Client: My target is a thioredoxin domain-containing protein from flowering plants (Mesangiospermae), possibly just one domain of it.

Target sequence: MGSLFSAPAADAAEDSSSADHGGVTTFHSSARWQLHFNSIKDSSQLMVIDFAASWCGPCKLIEPEVKAMAAKFTDVQFAKIDVDELSGFGIHAMPTFVLVKKGQEVDRIVGAKKEELQKKIEKHRAT

My starting minibinder, 87 residues long: QAGGGSEGEPEWKRDFRRAVAKTSPEFKEVKKNAPDDPDAPELERKYNKMRKILDNGINDDEALFEAHALLFQARQLIRAIRERAAQ

Predicted structure:
Amino acid sequence: MGSLFSAPAADAAEDSSSADHGGVTTFHSSARWQLHFNSIKDSSQLMVIDFAASWCGPCKLIEPEVKAMAAKFTDVQFAKIDVDELSGFGIHAMPTFVLVKKGQEVDRIVGAKKEELQKKIEKHRAT
Amino acid sequence: QAGGGSEGEPEWKRDFRRAVAKTSPEFKEVKKNAPDDPDAPELERKYNKMRKILDNGINDDEALFEAHALLFQARQLIRAIRERAAQ
């Protein structure tokens, strides 16, 4: 997140446990997701949206690889949405990764397919 | 599934069982209260298929993926049926 991961007005009771800058930002709220999406919908920066749920085994199995990609591709935004908590995304299986540029889906990967995911990220981050 | 054996069950596997256990009474409620909903047949097929995979045991990644997809899809159908019934 370029500007902030917590309230910027003051250094409120911030905990060091949020030291995952450049990592995966998880969204638990439709309102917060809509604000985030609207803030980047005109951006040419690639965003990777990981649609998952806390009980999703395949999601947990690929999670270390996704974190490694987020650390490697610092020019790419990584977001995670719990689709069991938040609905309306047209997702039918987990994990599903949707790649977005300028507010538009440019690609998607269904399943815990790390090699395909990385190849598609590399493709779309370069354009 | 991790290679942890029976004593080292991964946390996600426990979480999946809990999600199934939470969904079971919701499925029964929907069957009882909205048996004629247009999604009711698909919900029953998906839920029963998921249970069958669980009964046979999850022994490979494809079965794991399919069981998770079926649970997710069943939960989406339950939500849709409940929303229609509340109108």

Where does it sit?

Consultant: On the target's stretch from W55 to L61, the loops bearing V83, D84 and I91 to M94, and nearby G111. The binder faces these with its first and third helices. Every structure and binding outcome here is computed, not measured.

Client: The first round changes the binder's A to E at position 19 and Q to W at position 76. What happens?

Consultant: Computed binding goes down. E19 still rests on target W55, but W76 trades a hydrogen bond to the target's I91 backbone for contact with S87. Binder R79 also loses its bond to target D84. Either replacement could be responsible.

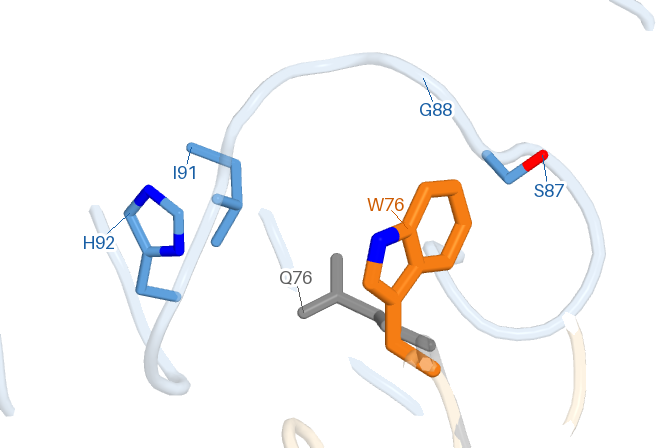
Q to W at position 76 near target S87 and I91, with the old side chain gray, the new one orange and target residues blue. In every panel, a dashed line is a polar contact in that particular model; the text counts only contacts that most of the models share.

Client: And F to M at position 72, with R to H at position 79?

Consultant: The pair is predicted to impair binding. M72 keeps the ring's contacts around target W55, V83 and M94 and adds A93, while H79 lets go of the target's D84 backbone. That lost bond may matter, but it isn't isolated.

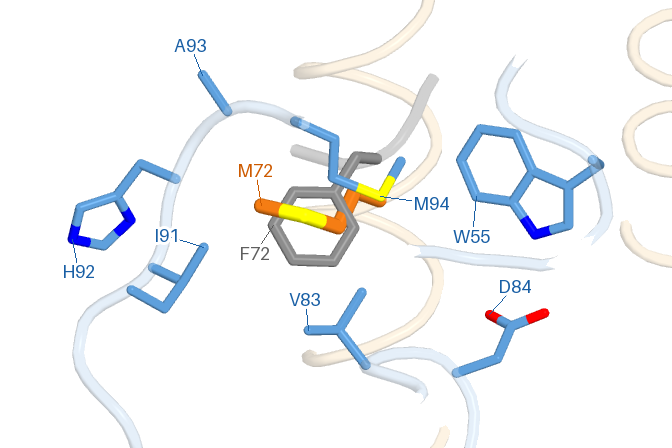
F to M at position 72 among target W55, V83 and M94.

Client: What about A to K at position 19 alone?

Consultant: Predicted binding is improved, making this the running best. K19 keeps contact with target W55 and adds a salt bridge to D84, while binder F65 gains target P58. A long, positive side chain plausibly suits an aromatic ring beside an acid.

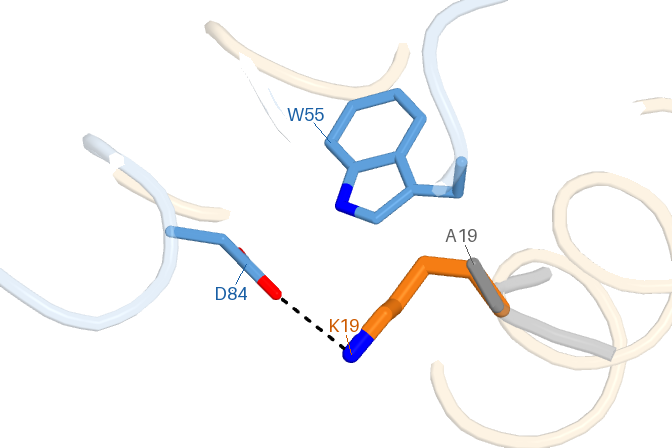
A to K at position 19 beside target W55 and D84.

Client: Next, D to P at position 15 and F to Y at position 27.

Consultant: Predicted binding is essentially unchanged, so the running best stands. P15 touches target W55 as aspartate does, and position 27 has no lasting contact either way. Binder W12 gains target L61, perhaps offsetting what F65 loses at target P58 and H68 at the W55 backbone.

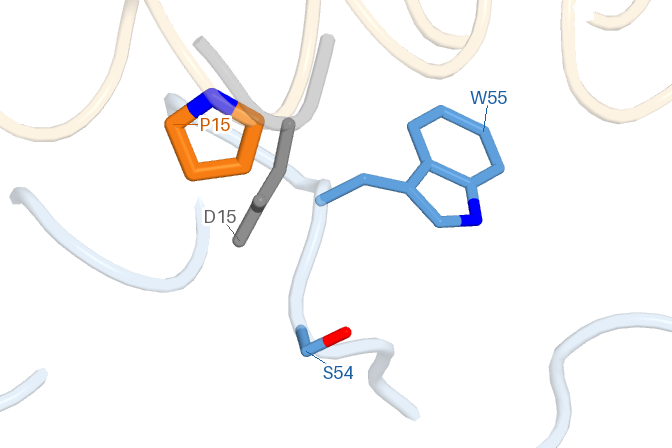
D to P at position 15 beside target S54 and W55.

Client: How about D to F at position 15, with F to Y at position 65?

Consultant: Computed binding goes down sharply. F15 still meets target W55, but Y65 leaves target A93 and G111 for A112, retaining P58. The added hydroxyl may fit that snug patch poorly, though F15 could contribute.

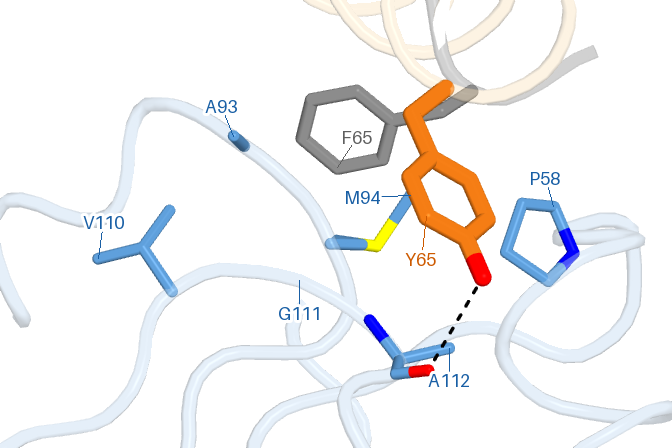
F to Y at position 65 near target P58, A93, G111 and A112.

Client: Suppose we take F to I at position 72 and R to D at position 75.

Consultant: That design is far inferior by the score. I72 loses target I91, and D75 turns a salt bridge with target D84 into neighboring negative charges. Repulsion is a likely cause, though isoleucine's shape may also count.

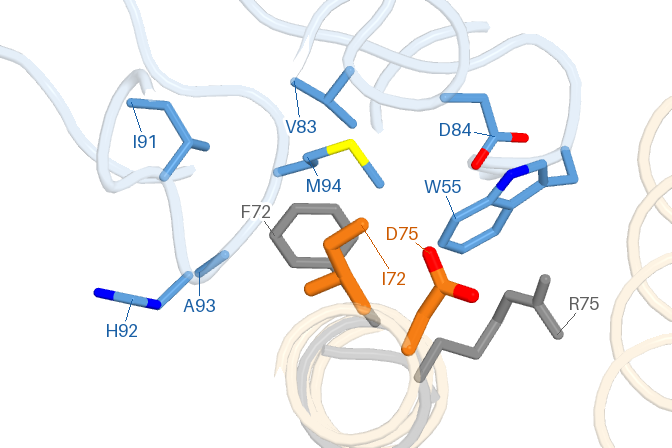
F to I at position 72 and R to D at position 75 near target W55, V83 and D84.

Client: What of D to E at position 15 and L to I at position 64?

Consultant: Predicted binding is greatly reduced. In the running best, these positions touch target W55 and P58 respectively. The variant has no reliable placement, so contacts cannot explain why such mild replacements cost so much.

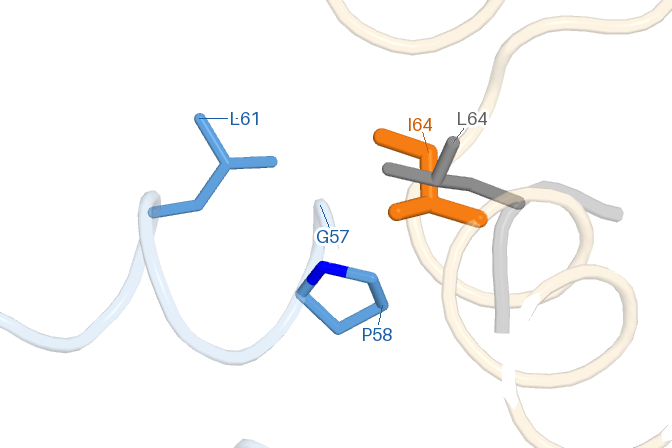
L to I at position 64 near target P58, overlaid on the earlier pose.

Client: And D to Y at position 15, with L to R at position 64?

Consultant: These are predicted to impair binding severely, with no dependable binding mode. Arginine puts a charge where leucine covers the target's nonpolar P58, a plausible mismatch, but the tyrosine's share is unknown.

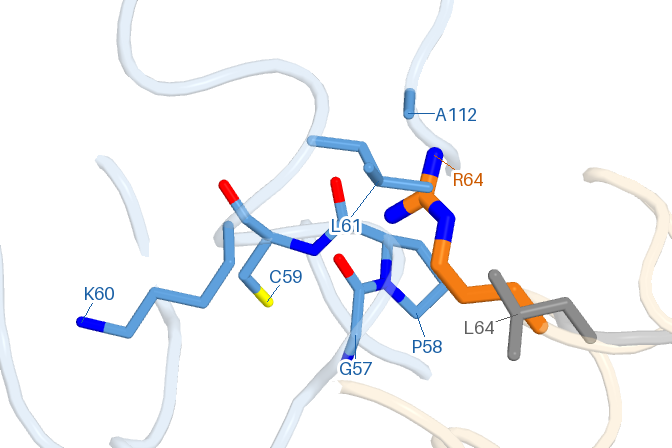
L to R at position 64 near target P58 and L61, overlaid on the earlier pose.

Client: This round has A to L at position 69 and Q to L at position 73.

Consultant: Computed binding goes down steeply, and the docking becomes uncertain. Binder A69 only grazes target H92 and A93, while Q73 hydrogen-bonds to the H92 backbone. Leucine cannot make that bond, and at 69 it may be too large.

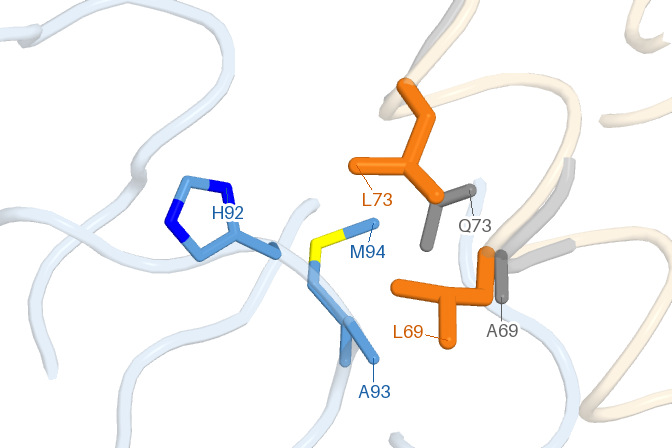
A to L at position 69 and Q to L at position 73 near target H92 and A93, overlaid on the earlier pose.

Client: What does W to P at position 12 do?

Consultant: Predicted binding is drastically reduced. The tryptophan lies against target G57 and K60, and without it no convincing complex emerges. Proline removes a broad surface and may also disturb the first helix.

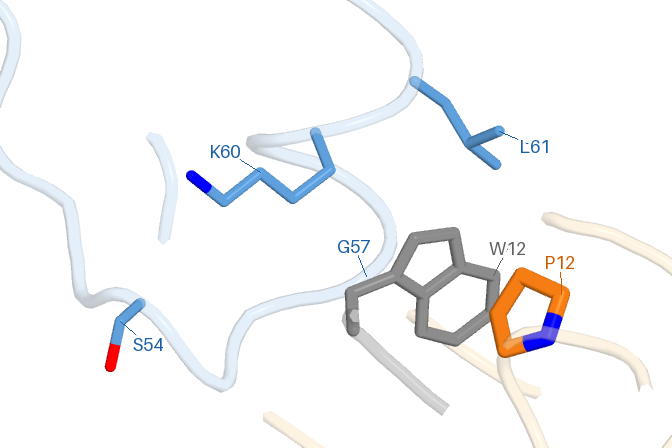
W to P at position 12 near target G57 and K60, overlaid on the earlier pose.

Client: Now A to M at position 69 and R to Y at position 79.

Consultant: The result is far inferior by the score and cannot be placed with confidence. In the running best, A69 just brushes target H92 and A93, as R79 does D84. Crowding at 69 or lost charge at 79 could be responsible.

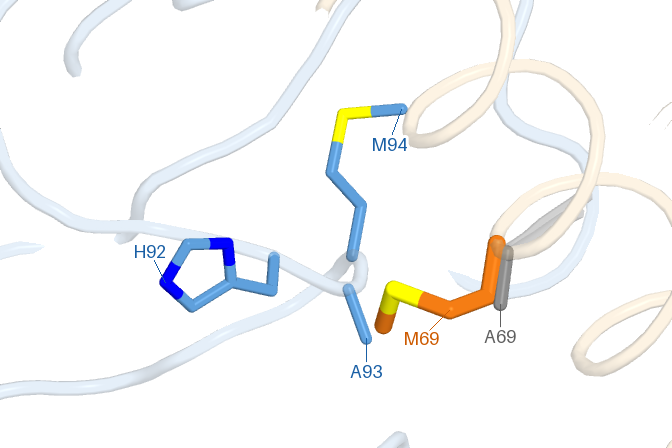
A to M at position 69 near target H92 and A93, overlaid on the earlier pose.

Client: And A to G at position 69, with F to D at position 72?

Consultant: Computed binding goes down a long way, leaving no trustworthy arrangement. Aspartate brings charge into the largely nonpolar hollow that F72 fills between target W55, V83 and M94. Glycine, next to target A93, may also loosen the binder's helix.

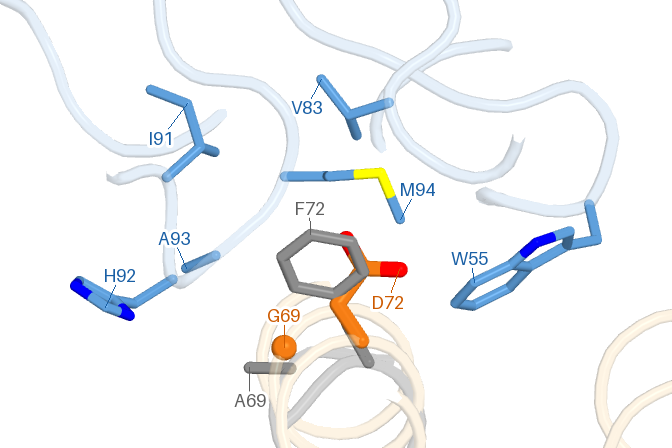
A to G at position 69 and F to D at position 72 near target W55, A93 and M94, overlaid on the earlier pose.

Client: What follows from K to A at position 19 and F to G at position 72?

Consultant: Predicted binding is heavily reduced, with no settled position on the target. Alanine cannot bridge to target D84, and glycine leaves the hollow empty. Since the starting design docks with A19, I suspect the glycine more.

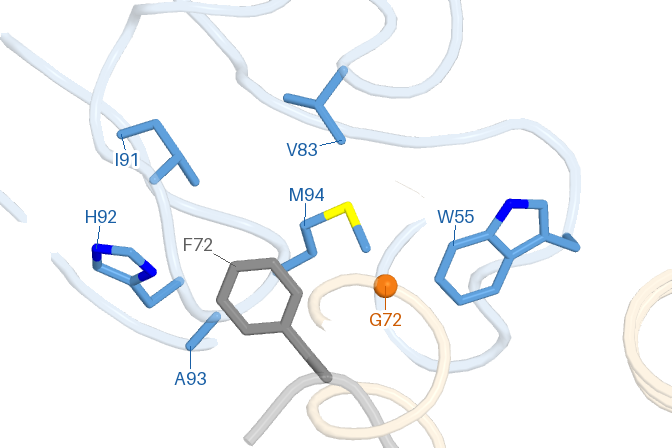
F to G at position 72 near target W55, V83 and M94.

Client: How does R to A at position 45 fare?

Consultant: Computed binding stays about level, and the replacement is not kept. Neither side chain at this second-helix position holds on to the target, which probably explains it.

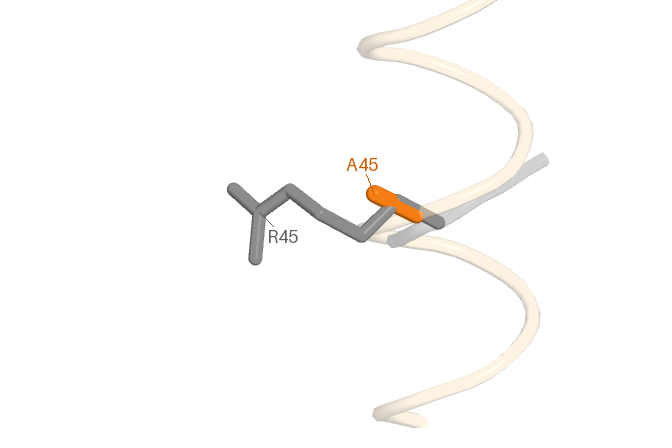
R to A at position 45, with no target residue close enough to draw.

Client: And K to Y at position 19?

Consultant: It is predicted to impair binding greatly. Tyrosine still touches target W55 but forfeits the salt bridge to D84. Alanine lacks that bridge too, so the bulky ring may be an additional problem.

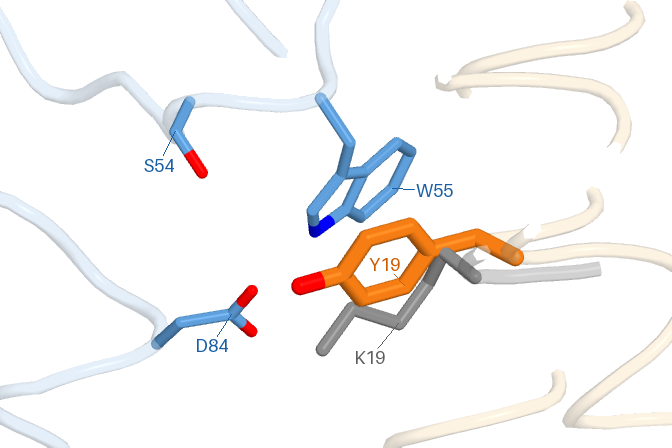
K to Y at position 19 beside target W55 and D84.

Client: What about N to G at position 56 and F to L at position 72?

Consultant: The pair is superior by the score and becomes the running best. Binder position 56 stays off the interface. L72 keeps target W55, V83, H92 and M94, exchanging I91 for D84. Binder F65 trades target P58 for V110, R75 settles against D84, and Q76 hydrogen-bonds to H92, although K19 loses its salt bridge. Leucine may let the helix seat better, but the glycine could contribute.

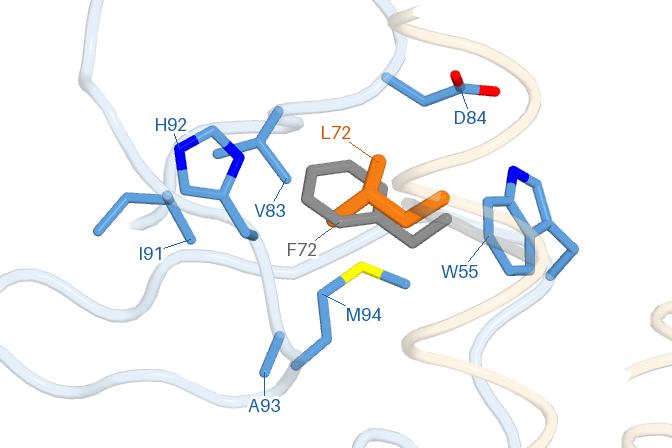
F to L at position 72 among target W55, V83, D84 and M94.

Client: On that design, what does W to P at position 12 do?

Consultant: Computed binding goes down dramatically. Here W12 covers target G57, K60 and L61, and proline again yields no credible complex, suggesting the binder still depends on this anchor.

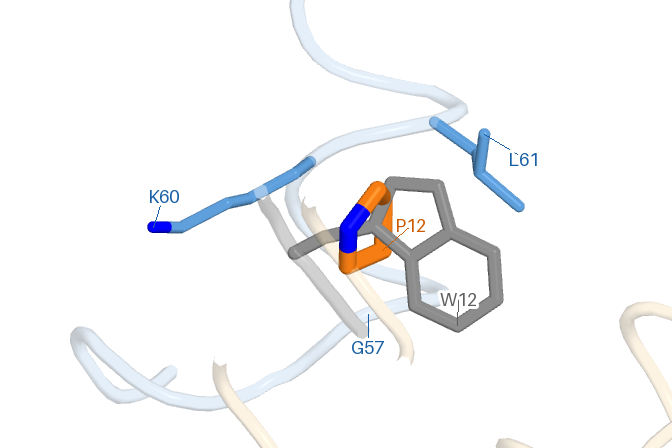
W to P at position 12 near target G57, K60 and L61, overlaid on the earlier pose.

Client: Which design is best overall?

Consultant: The one carrying A to K at position 19, N to G at position 56 and F to L at position 72. It is far superior to the start by the score, with a confidently predicted interface.

Its sequence: QAGGGSEGEPEWKRDFRRKVAKTSPEFKEVKKNAPDDPDAPELERKYNKMRKILDGGINDDEALFEAHALLLQARQLIRAIRERAAQ

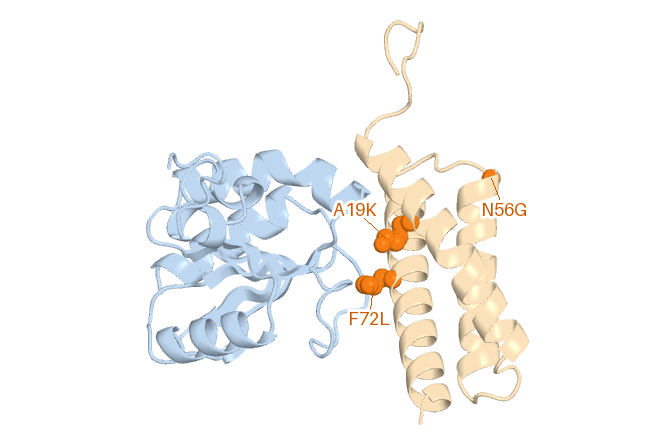
The whole final complex, with the target pale blue, the binder pale orange and the changed side chains as orange spheres.

Client: So what does this target want from a binder?

Consultant: The predictions favor surrounding target W55 with binder D15, F16, K19, H68, L71 and L72. They favor tryptophan at 12, lysine at 19, and a hydrophobic side chain at 72, where the best design has leucine. Binder L64 covers target P58, F65 spans the patch from A93 to G111, and small A69 fits against A93.

Polar contacts complete the modelled interface. Binder H68, Q73 and Q76 bond to the target's backbone at G57, H92 and I91 respectively. Binder R75 and R79 pair with target D84, and D15 with target K60.

The predictions argue most directly against proline at 12 and tyrosine at 19. With less certainty, because these come in pairs, they discourage acid at 72 or 75, glycine at 72, bulk at 69, and replacing L64, F65 or Q73.